Refining a minibinder against a DUF2155 domain-containing protein

The surface covered by this binder centers on the exposed edge of a beta strand, flanked by nonpolar side chains and by loops carrying charged residues. It belongs to a DUF2155 domain-containing protein from Gymnodinialimonas ceratoperidinii. All structures and outcomes here are computed rather than measured, and real binding may differ.

Target sequence: MSLRALDKMLGQPMDIELSIGQTVVFGRIAIRAVECRFPTADPGGDAFALIEILDLDGRDLFTGWMIASSPALNALEHARYDVWALGCSA

Starting binder, 83 residues: SNPNNPFPFRIINPGPFTKSEAEKAIKFVLKALEENKEEYLKTKQKKKIEKLIKKAKKLLKSKDKTKEELEKVYDEFSELLNQ

Predicted structure:
Amino acid sequence: MSLRALDKMLGQPMDIELSIGQTVVFGRIAIRAVECRFPTADPGGDAFALIEILDLDGRDLFTGWMIASSPALNALEHARYDVWALGCSA
Amino acid sequence: SNPNNPFPFRIINPGPFTKSEAEKAIKFVLKALEENKEEYLKTKQKKKIEKLIKKAKKLLKSKDKTKEELEKVYDEFSELLNQ
Repeated sequence: MSLRALDKMLGQPMDIELSIGQTVVFGRIAIRAVECRFPTADPGGDAFALIEILDLDGRDLFTGWMIASSPALNALEHARYDVWALGCSA
Repeated sequence: SNPNNPFPFRIINPGPFTKSEAEKAIKFVLKALEENKEEYLKTKQKKKIEKLIKKAKKLLKSKDKTKEELEKVYDEFSELLNQ
């Protein structure tokens, strides 16, 4: 799973590669790659990423499917961090 | 990033923490390591990870700990867990 994460206070986005089941602690949030689905006939097409995001106290900030082509549909709503699904890693 | 990393989690710190934030982040990582003990014990890094866990727990109990010491320990975790 390929993600883009941004700390809006620092202003530099980072591209992150996660294995399914792996969590990254990015600044003050923890992002878990739960599942990633893509059309097998077009691996470079759209991607559907099931993502869980917690704060460092373990509170759920987001759980749901992000769509790589439509990042605004199921966006993390957070004052400091933005997270986007970019695609499923081969 | 390293797609061959077998660990259940990684650490990326995009910028500086406050002292309180660094303490909270270390506590989160320690909890995650305990919950995934079986996974990290299978790695070549297990002895280094266990040593760093003990160092971090001792530092968190210190009343003279500094932000720099906390960030150094957190960066050591990041380096070990991203290999």

The binder lays its first strand along that edge, with Pro8, Arg10 and Ile12 making backbone hydrogen bonds to target Thr23, Val25 and Gly27. From its first helix, Glu21 and Lys24 form salt bridges with target Arg28 and Asp57, while binder Phe28 rests on a nonpolar patch. This design is the first lead, and each variant is made from the current lead.

In the modelled complex, the P14V, F17L and F28M variant binds about as favorably as the starting design. Binder Val14 keeps only target Phe26, Leu17 only target Arg28, and Met28 only target Leu56. Binder Ala25 also settles against that leucine, which may offset some lost packing. The replacements are not kept.

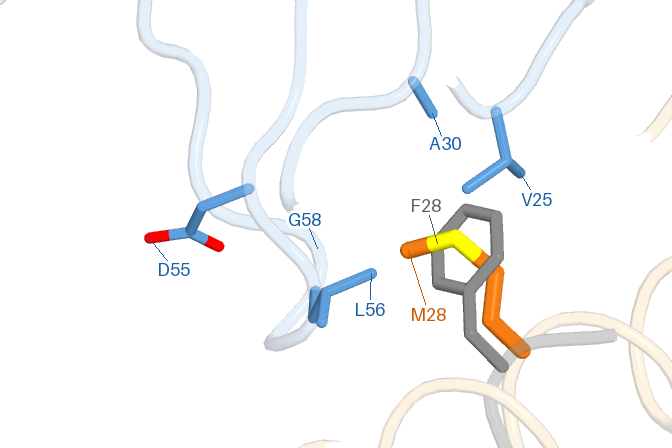
F28M near target Val25, Ala30 and Leu56, with the old side chain gray, the new one orange and target residues blue. Throughout, dashed lines are the polar contacts of just the one model drawn; only those that persist from model to model count as bonds in the text.

The F7V, P14T and A25V variant is predicted to engage the target about as strongly as the current lead. Binder position 7 loses its backbone hydrogen bond to target Gln22, position 14 leaves target Leu10, and Lys24 no longer packs against target Asp57. The binder's new Val25 reaches target Leu56, perhaps compensating. The lead is unchanged.

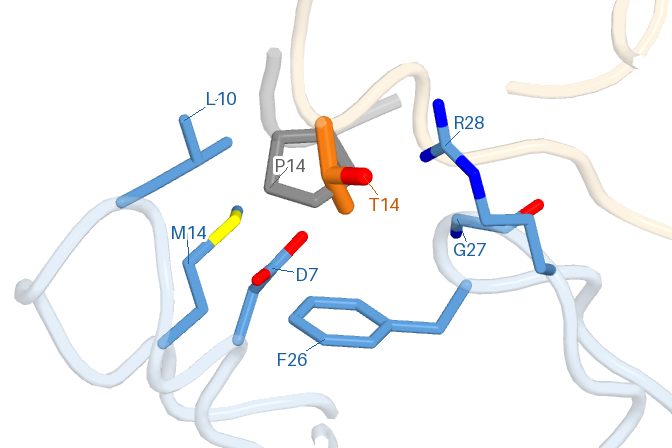
P14T near target Leu10, Phe26 and Gly27.

With F9H, R10F and I12F, predicted binding seems much weaker than for the current lead. The original strand residues touch target Met14, Ile16 and Gln22 through Val24, among others, whereas the variant cannot be placed reliably. Bulky rings may disturb strand pairing, but no single replacement can be blamed.

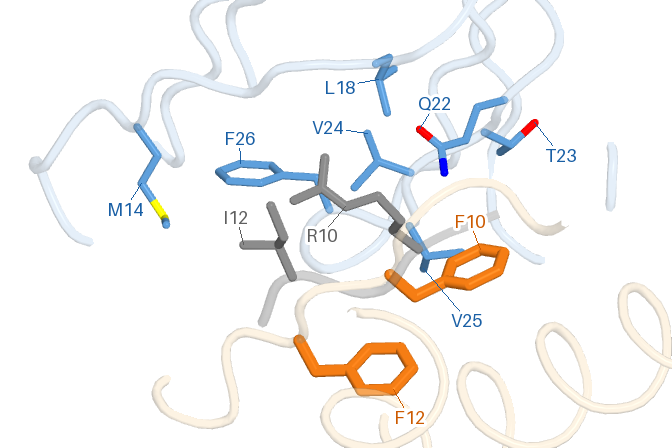
R10F and I12F laid onto the earlier design's pose, near target Met14, Val24 and Phe26.

Modelled with the target, the R10V, P14Y and F28I variant binds far less favorably than the current lead. It alters strand, loop and helix positions that meet target Val24, Phe26 and Leu56, respectively. No dependable arrangement emerges, so the cause remains unresolved.

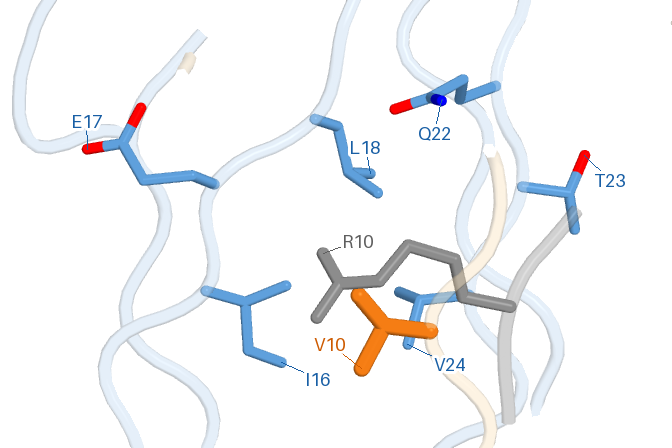
R10V near target Glu17, Gln22 and Val24.

The F9I, R10A and F17L variant is expected to engage the target much more strongly, and it becomes the current lead. Binder position 9 shifts from target Thr23 to Val25, a good nonpolar partner for isoleucine. Binder Ala10 gives up arginine's hydrogen bond to the target Glu17 backbone and its packing against target Gln22 and Val24, yet preserves the strand pairing. Binder Leu17 retains target Arg28 but not Gly27, and binder Pro14 gains target Asp7. Smaller side chains may let the strands fit together better, although the credit belongs to the replacements as a group.

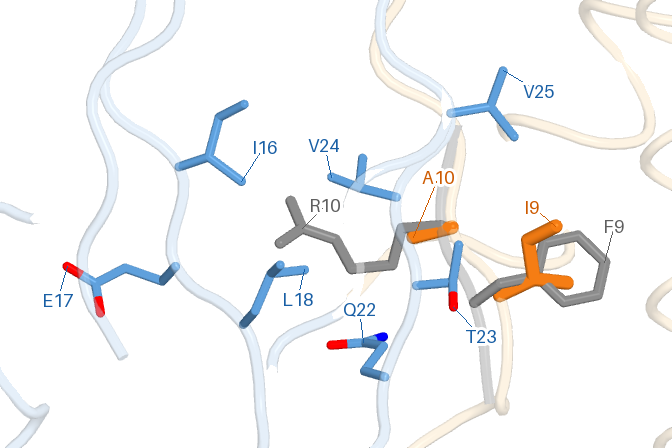
R10A and F9I near target Glu17 and Gln22 through Val25.

The P6N variant seems, by prediction, to bind about as strongly as the current lead. Neither proline nor asparagine makes lasting contact from this loop position, which probably explains the indifference. Proline stays.

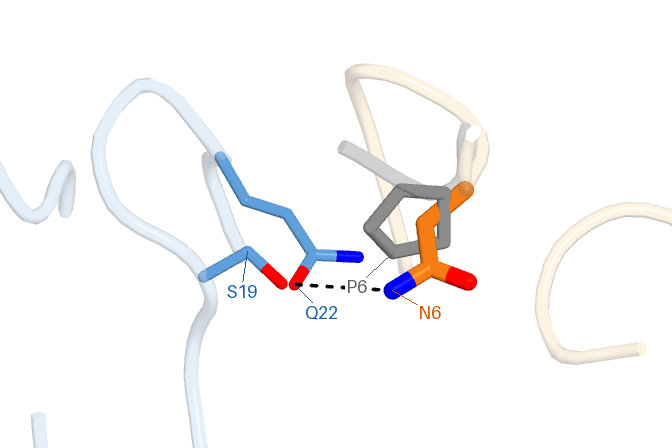
P6N near target Ser19 and Gln22.

In the computed complex, the F7W variant binds less favorably than the current lead. Tryptophan keeps the backbone hydrogen bond that phenylalanine makes to target Gln22, so the contacts do not explain the decline.

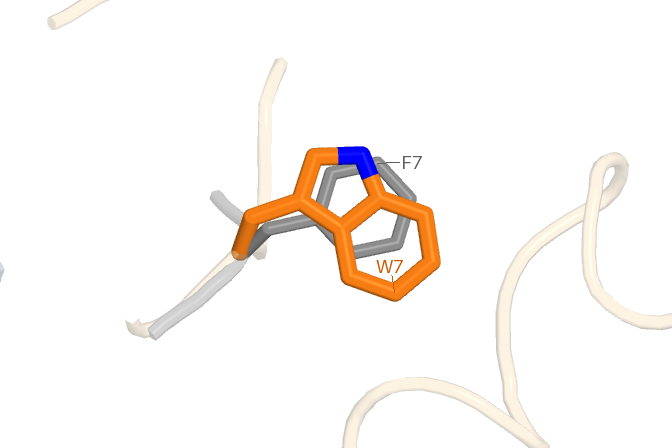
F7W, with no target residue close enough to be drawn.

The P14V variant is predicted to engage the target about as strongly as the current lead. Proline touches target Asp7, Leu10, Phe26 and Gly27, while valine holds none of them consistently. This loop packing apparently contributes little, though the lead retains proline.

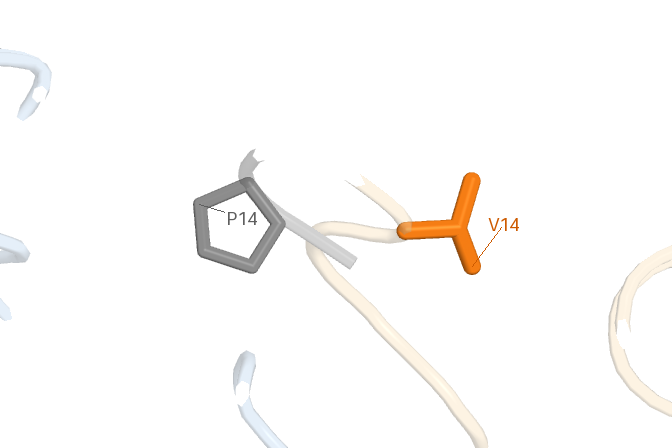
P14V with the old binder laid onto the new pose and no target residue near enough to show.

With F7L, modelled binding appears stronger, and this variant becomes the current lead. The backbone hydrogen bond to target Gln22 persists and no new contact appears. Since tryptophan fares worse, a side chain smaller than the aromatics may suit this loop, but the contacts offer no direct explanation.

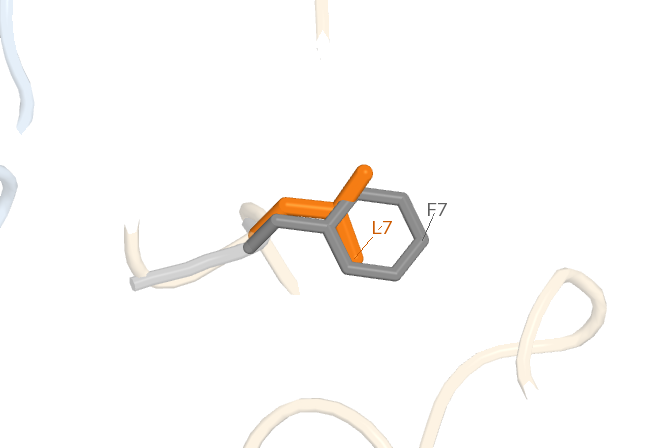
F7L, with no target residue within drawing distance.

In the modelled complex, the F28Y variant binds less favorably than the current lead. The lead's phenylalanine lies against target Val25, Ala30, Leu54 and Leu56. Tyrosine loses target Leu54, and binder Ile12 loses its backbone hydrogen bond to target Gly27. The added hydroxyl may fit poorly in this nonpolar patch and shift the neighboring strand.

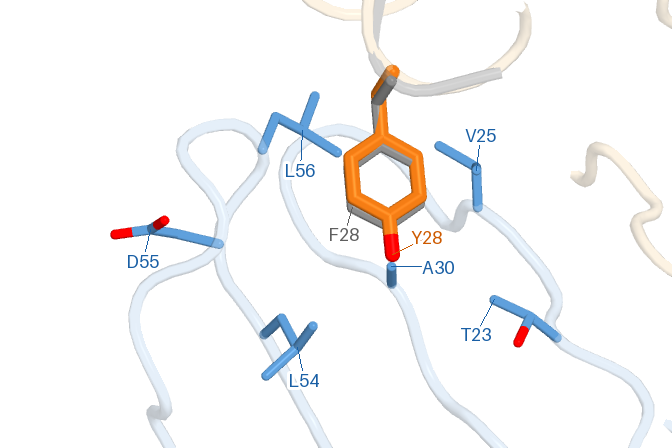
F28Y near target Val25, Ala30, Leu54 and Leu56.

The P6I, I9F and A10L variant is expected to engage the target far less strongly than the current lead. Binder position 6 still has no lasting partner, and the restored Phe9 trades target Val25 for Thr23. Binder Leu10 keeps the strand pairing and adds target Val24, while binder Phe28 loses target Leu54. This supports the inference that positions 9 and 10 work better as a compact pair, without separating their effects.

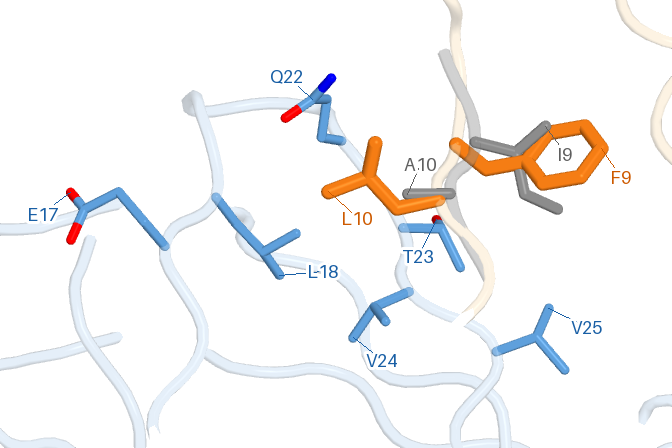
A10L and I9F near target Thr23, Val24 and Val25.

Predicted binding of the P8I variant seems weaker than that of the current lead. Both residues make the backbone hydrogen bond to target Thr23, leaving no visible loss of contact. Proline's ring restricts the backbone and may hold the entry to the strand in shape.

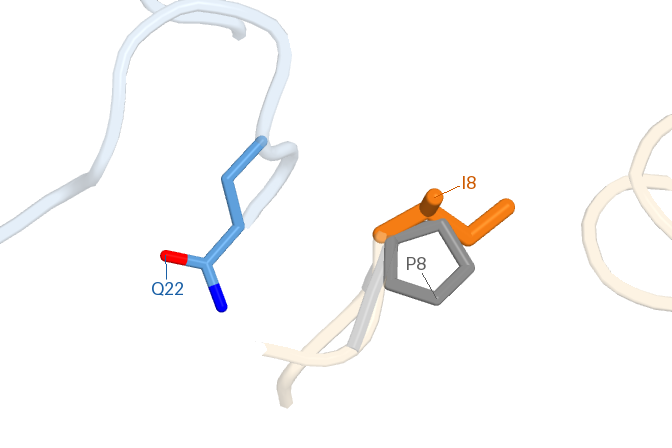
P8I near target Gln22.

Modelled with the target, the F28A variant binds less favorably than the current lead. Alanine only grazes target Leu56, abandoning the rest of the patch that the ring covers. Together with the tyrosine result and the earlier tolerance of methionine in combination, this suggests a preference for a large nonpolar side chain.

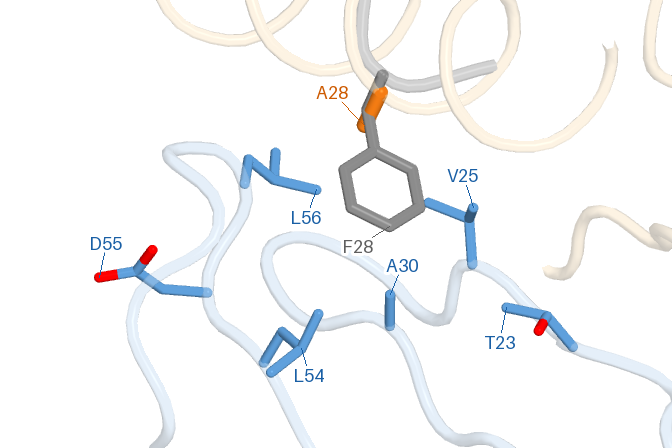
F28A near target Val25, Ala30, Leu54 and Leu56.

The K24R variant is computed to engage the target about as strongly as the current lead. Arginine merely brushes target Leu56 and Asp57, losing lysine's salt bridge, and binder Pro14 loses target Asp7. The bridge therefore seems dispensable, as charge pairs competing with water often are. Lysine stays.

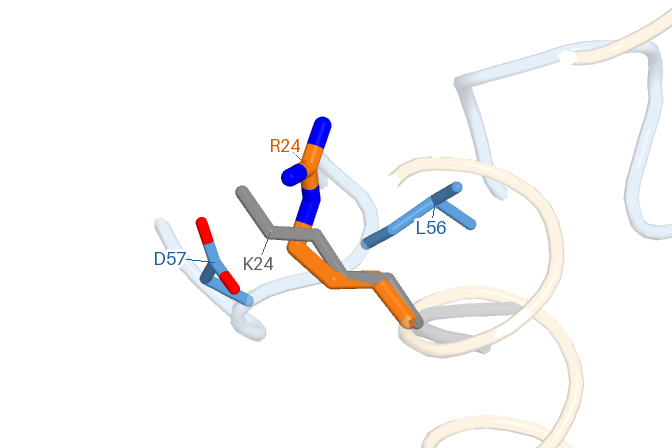
K24R near target Leu56 and Asp57.

With E21W, predicted binding appears much weaker than for the current lead. Tryptophan still lies against target Arg28 but cannot replace glutamate's salt bridge. Binder Ile12 loses its hydrogen bond to target Gly27, and binder Pro14 leaves target Asp7 and Leu10. New contacts from binder Ile9 and Asn13 to target Thr23 and Phe26 do not compensate. This charge pair may help position the wider interface, though tryptophan's bulk could also contribute.

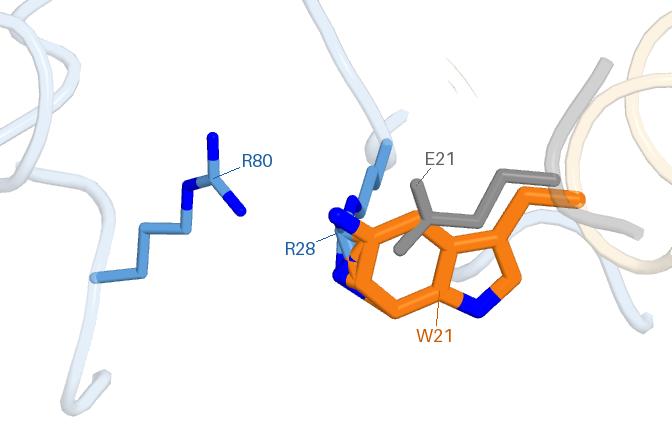
E21W near target Arg28 and Arg80.

In the computed complex, the P14M variant binds about as favorably as the current lead. Methionine exchanges target Asp7 for target Met14 while keeping proline's other partners, and binder Ile9 adds target Thr23. Position 14 again looks tolerant, and the replacement is not kept.

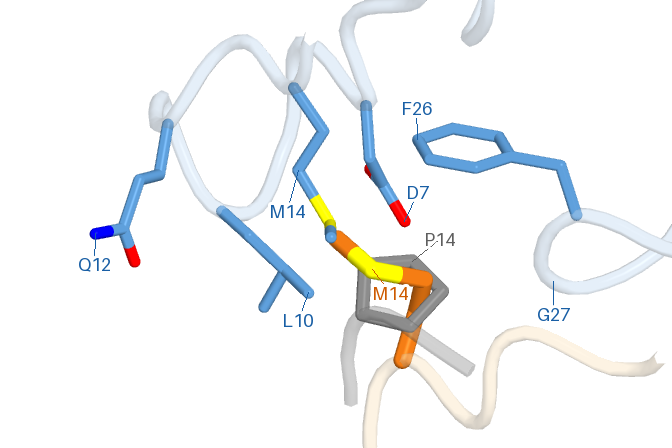
P14M near target Leu10, Met14, Phe26 and Gly27.

The I11W variant is predicted to engage the target far less strongly than the current lead. Isoleucine only skims target Val24 and Val25, yet with tryptophan the complex has no reliable arrangement. A large ring within the pairing strand may obstruct docking or disturb the binder's own fold.

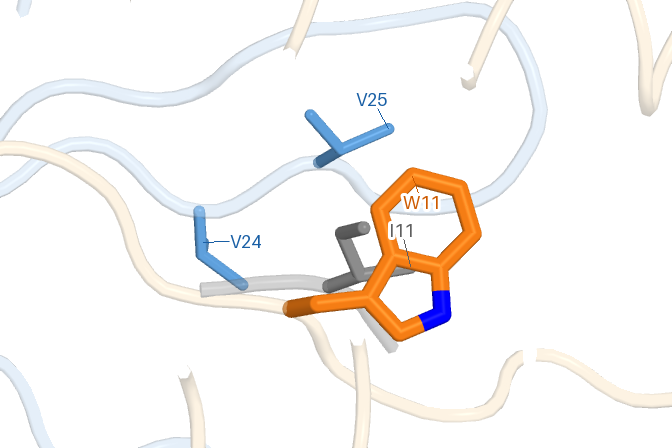
I11W near target Val24 and Val25.

Modelled binding of the A25F variant seems much weaker than that of the current lead. Alanine hardly reaches target Leu56, whereas phenylalanine presses against both it and target Val25. Elsewhere, binder Gln83 gains a hydrogen bond to the target Glu17 backbone, and binder Pro14 loses target Asp7 and Phe26. Since valine is tolerated here in combination, the larger ring may wedge the partners out of alignment.

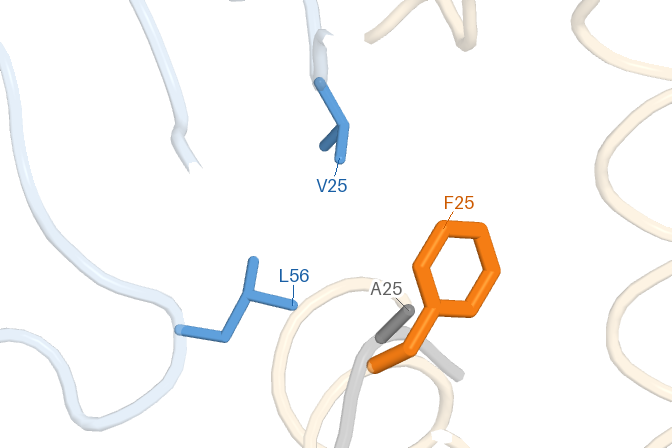
A25F near target Val25 and Leu56.

The best design overall carries F7L, F9I, R10A and F17L. Its interface is modelled with confidence, and it is predicted to bind much more strongly than the starting design.

Final sequence: SNPNNPLPIAIINPGPLTKSEAEKAIKFVLKALEENKEEYLKTKQKKKIEKLIKKAKKLLKSKDKTKEELEKVYDEFSELLNQ

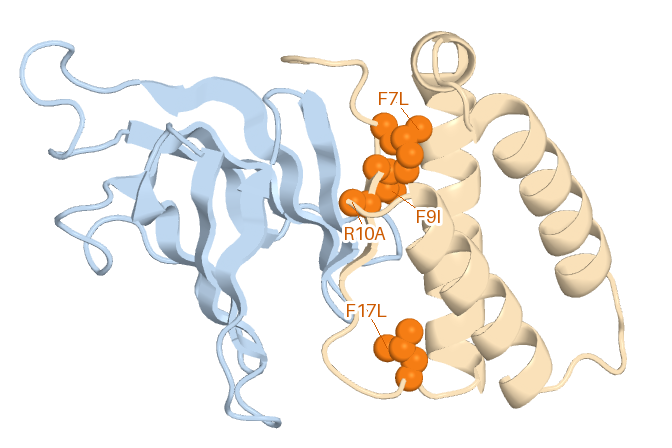
The final complex, with the target pale blue, the binder pale orange and the side chains that differ from the start as orange spheres.

The predictions favor a binder that pairs with the target's strand edge through the backbones of positions 8, 10 and 12. In the binder, they prefer leucine at 7, proline at 8, and the compact Ile9 and Ala10, which arrive together with Leu17. Binder Ile12 covers target Met14, Ile16, Val24 and Phe26, although it is never varied alone. On the helix, they favor an acidic side chain at 21 facing target Arg28, and a large nonpolar one at 28 over target Val25, Ala30, Leu54 and Leu56. Binder positions 6, 14 and 24 tolerate the replacements tried. The choices to avoid are tryptophan at 7, 11 or 21, phenylalanine at 25, tyrosine or alanine at 28, and added bulk at 9 and 10 together.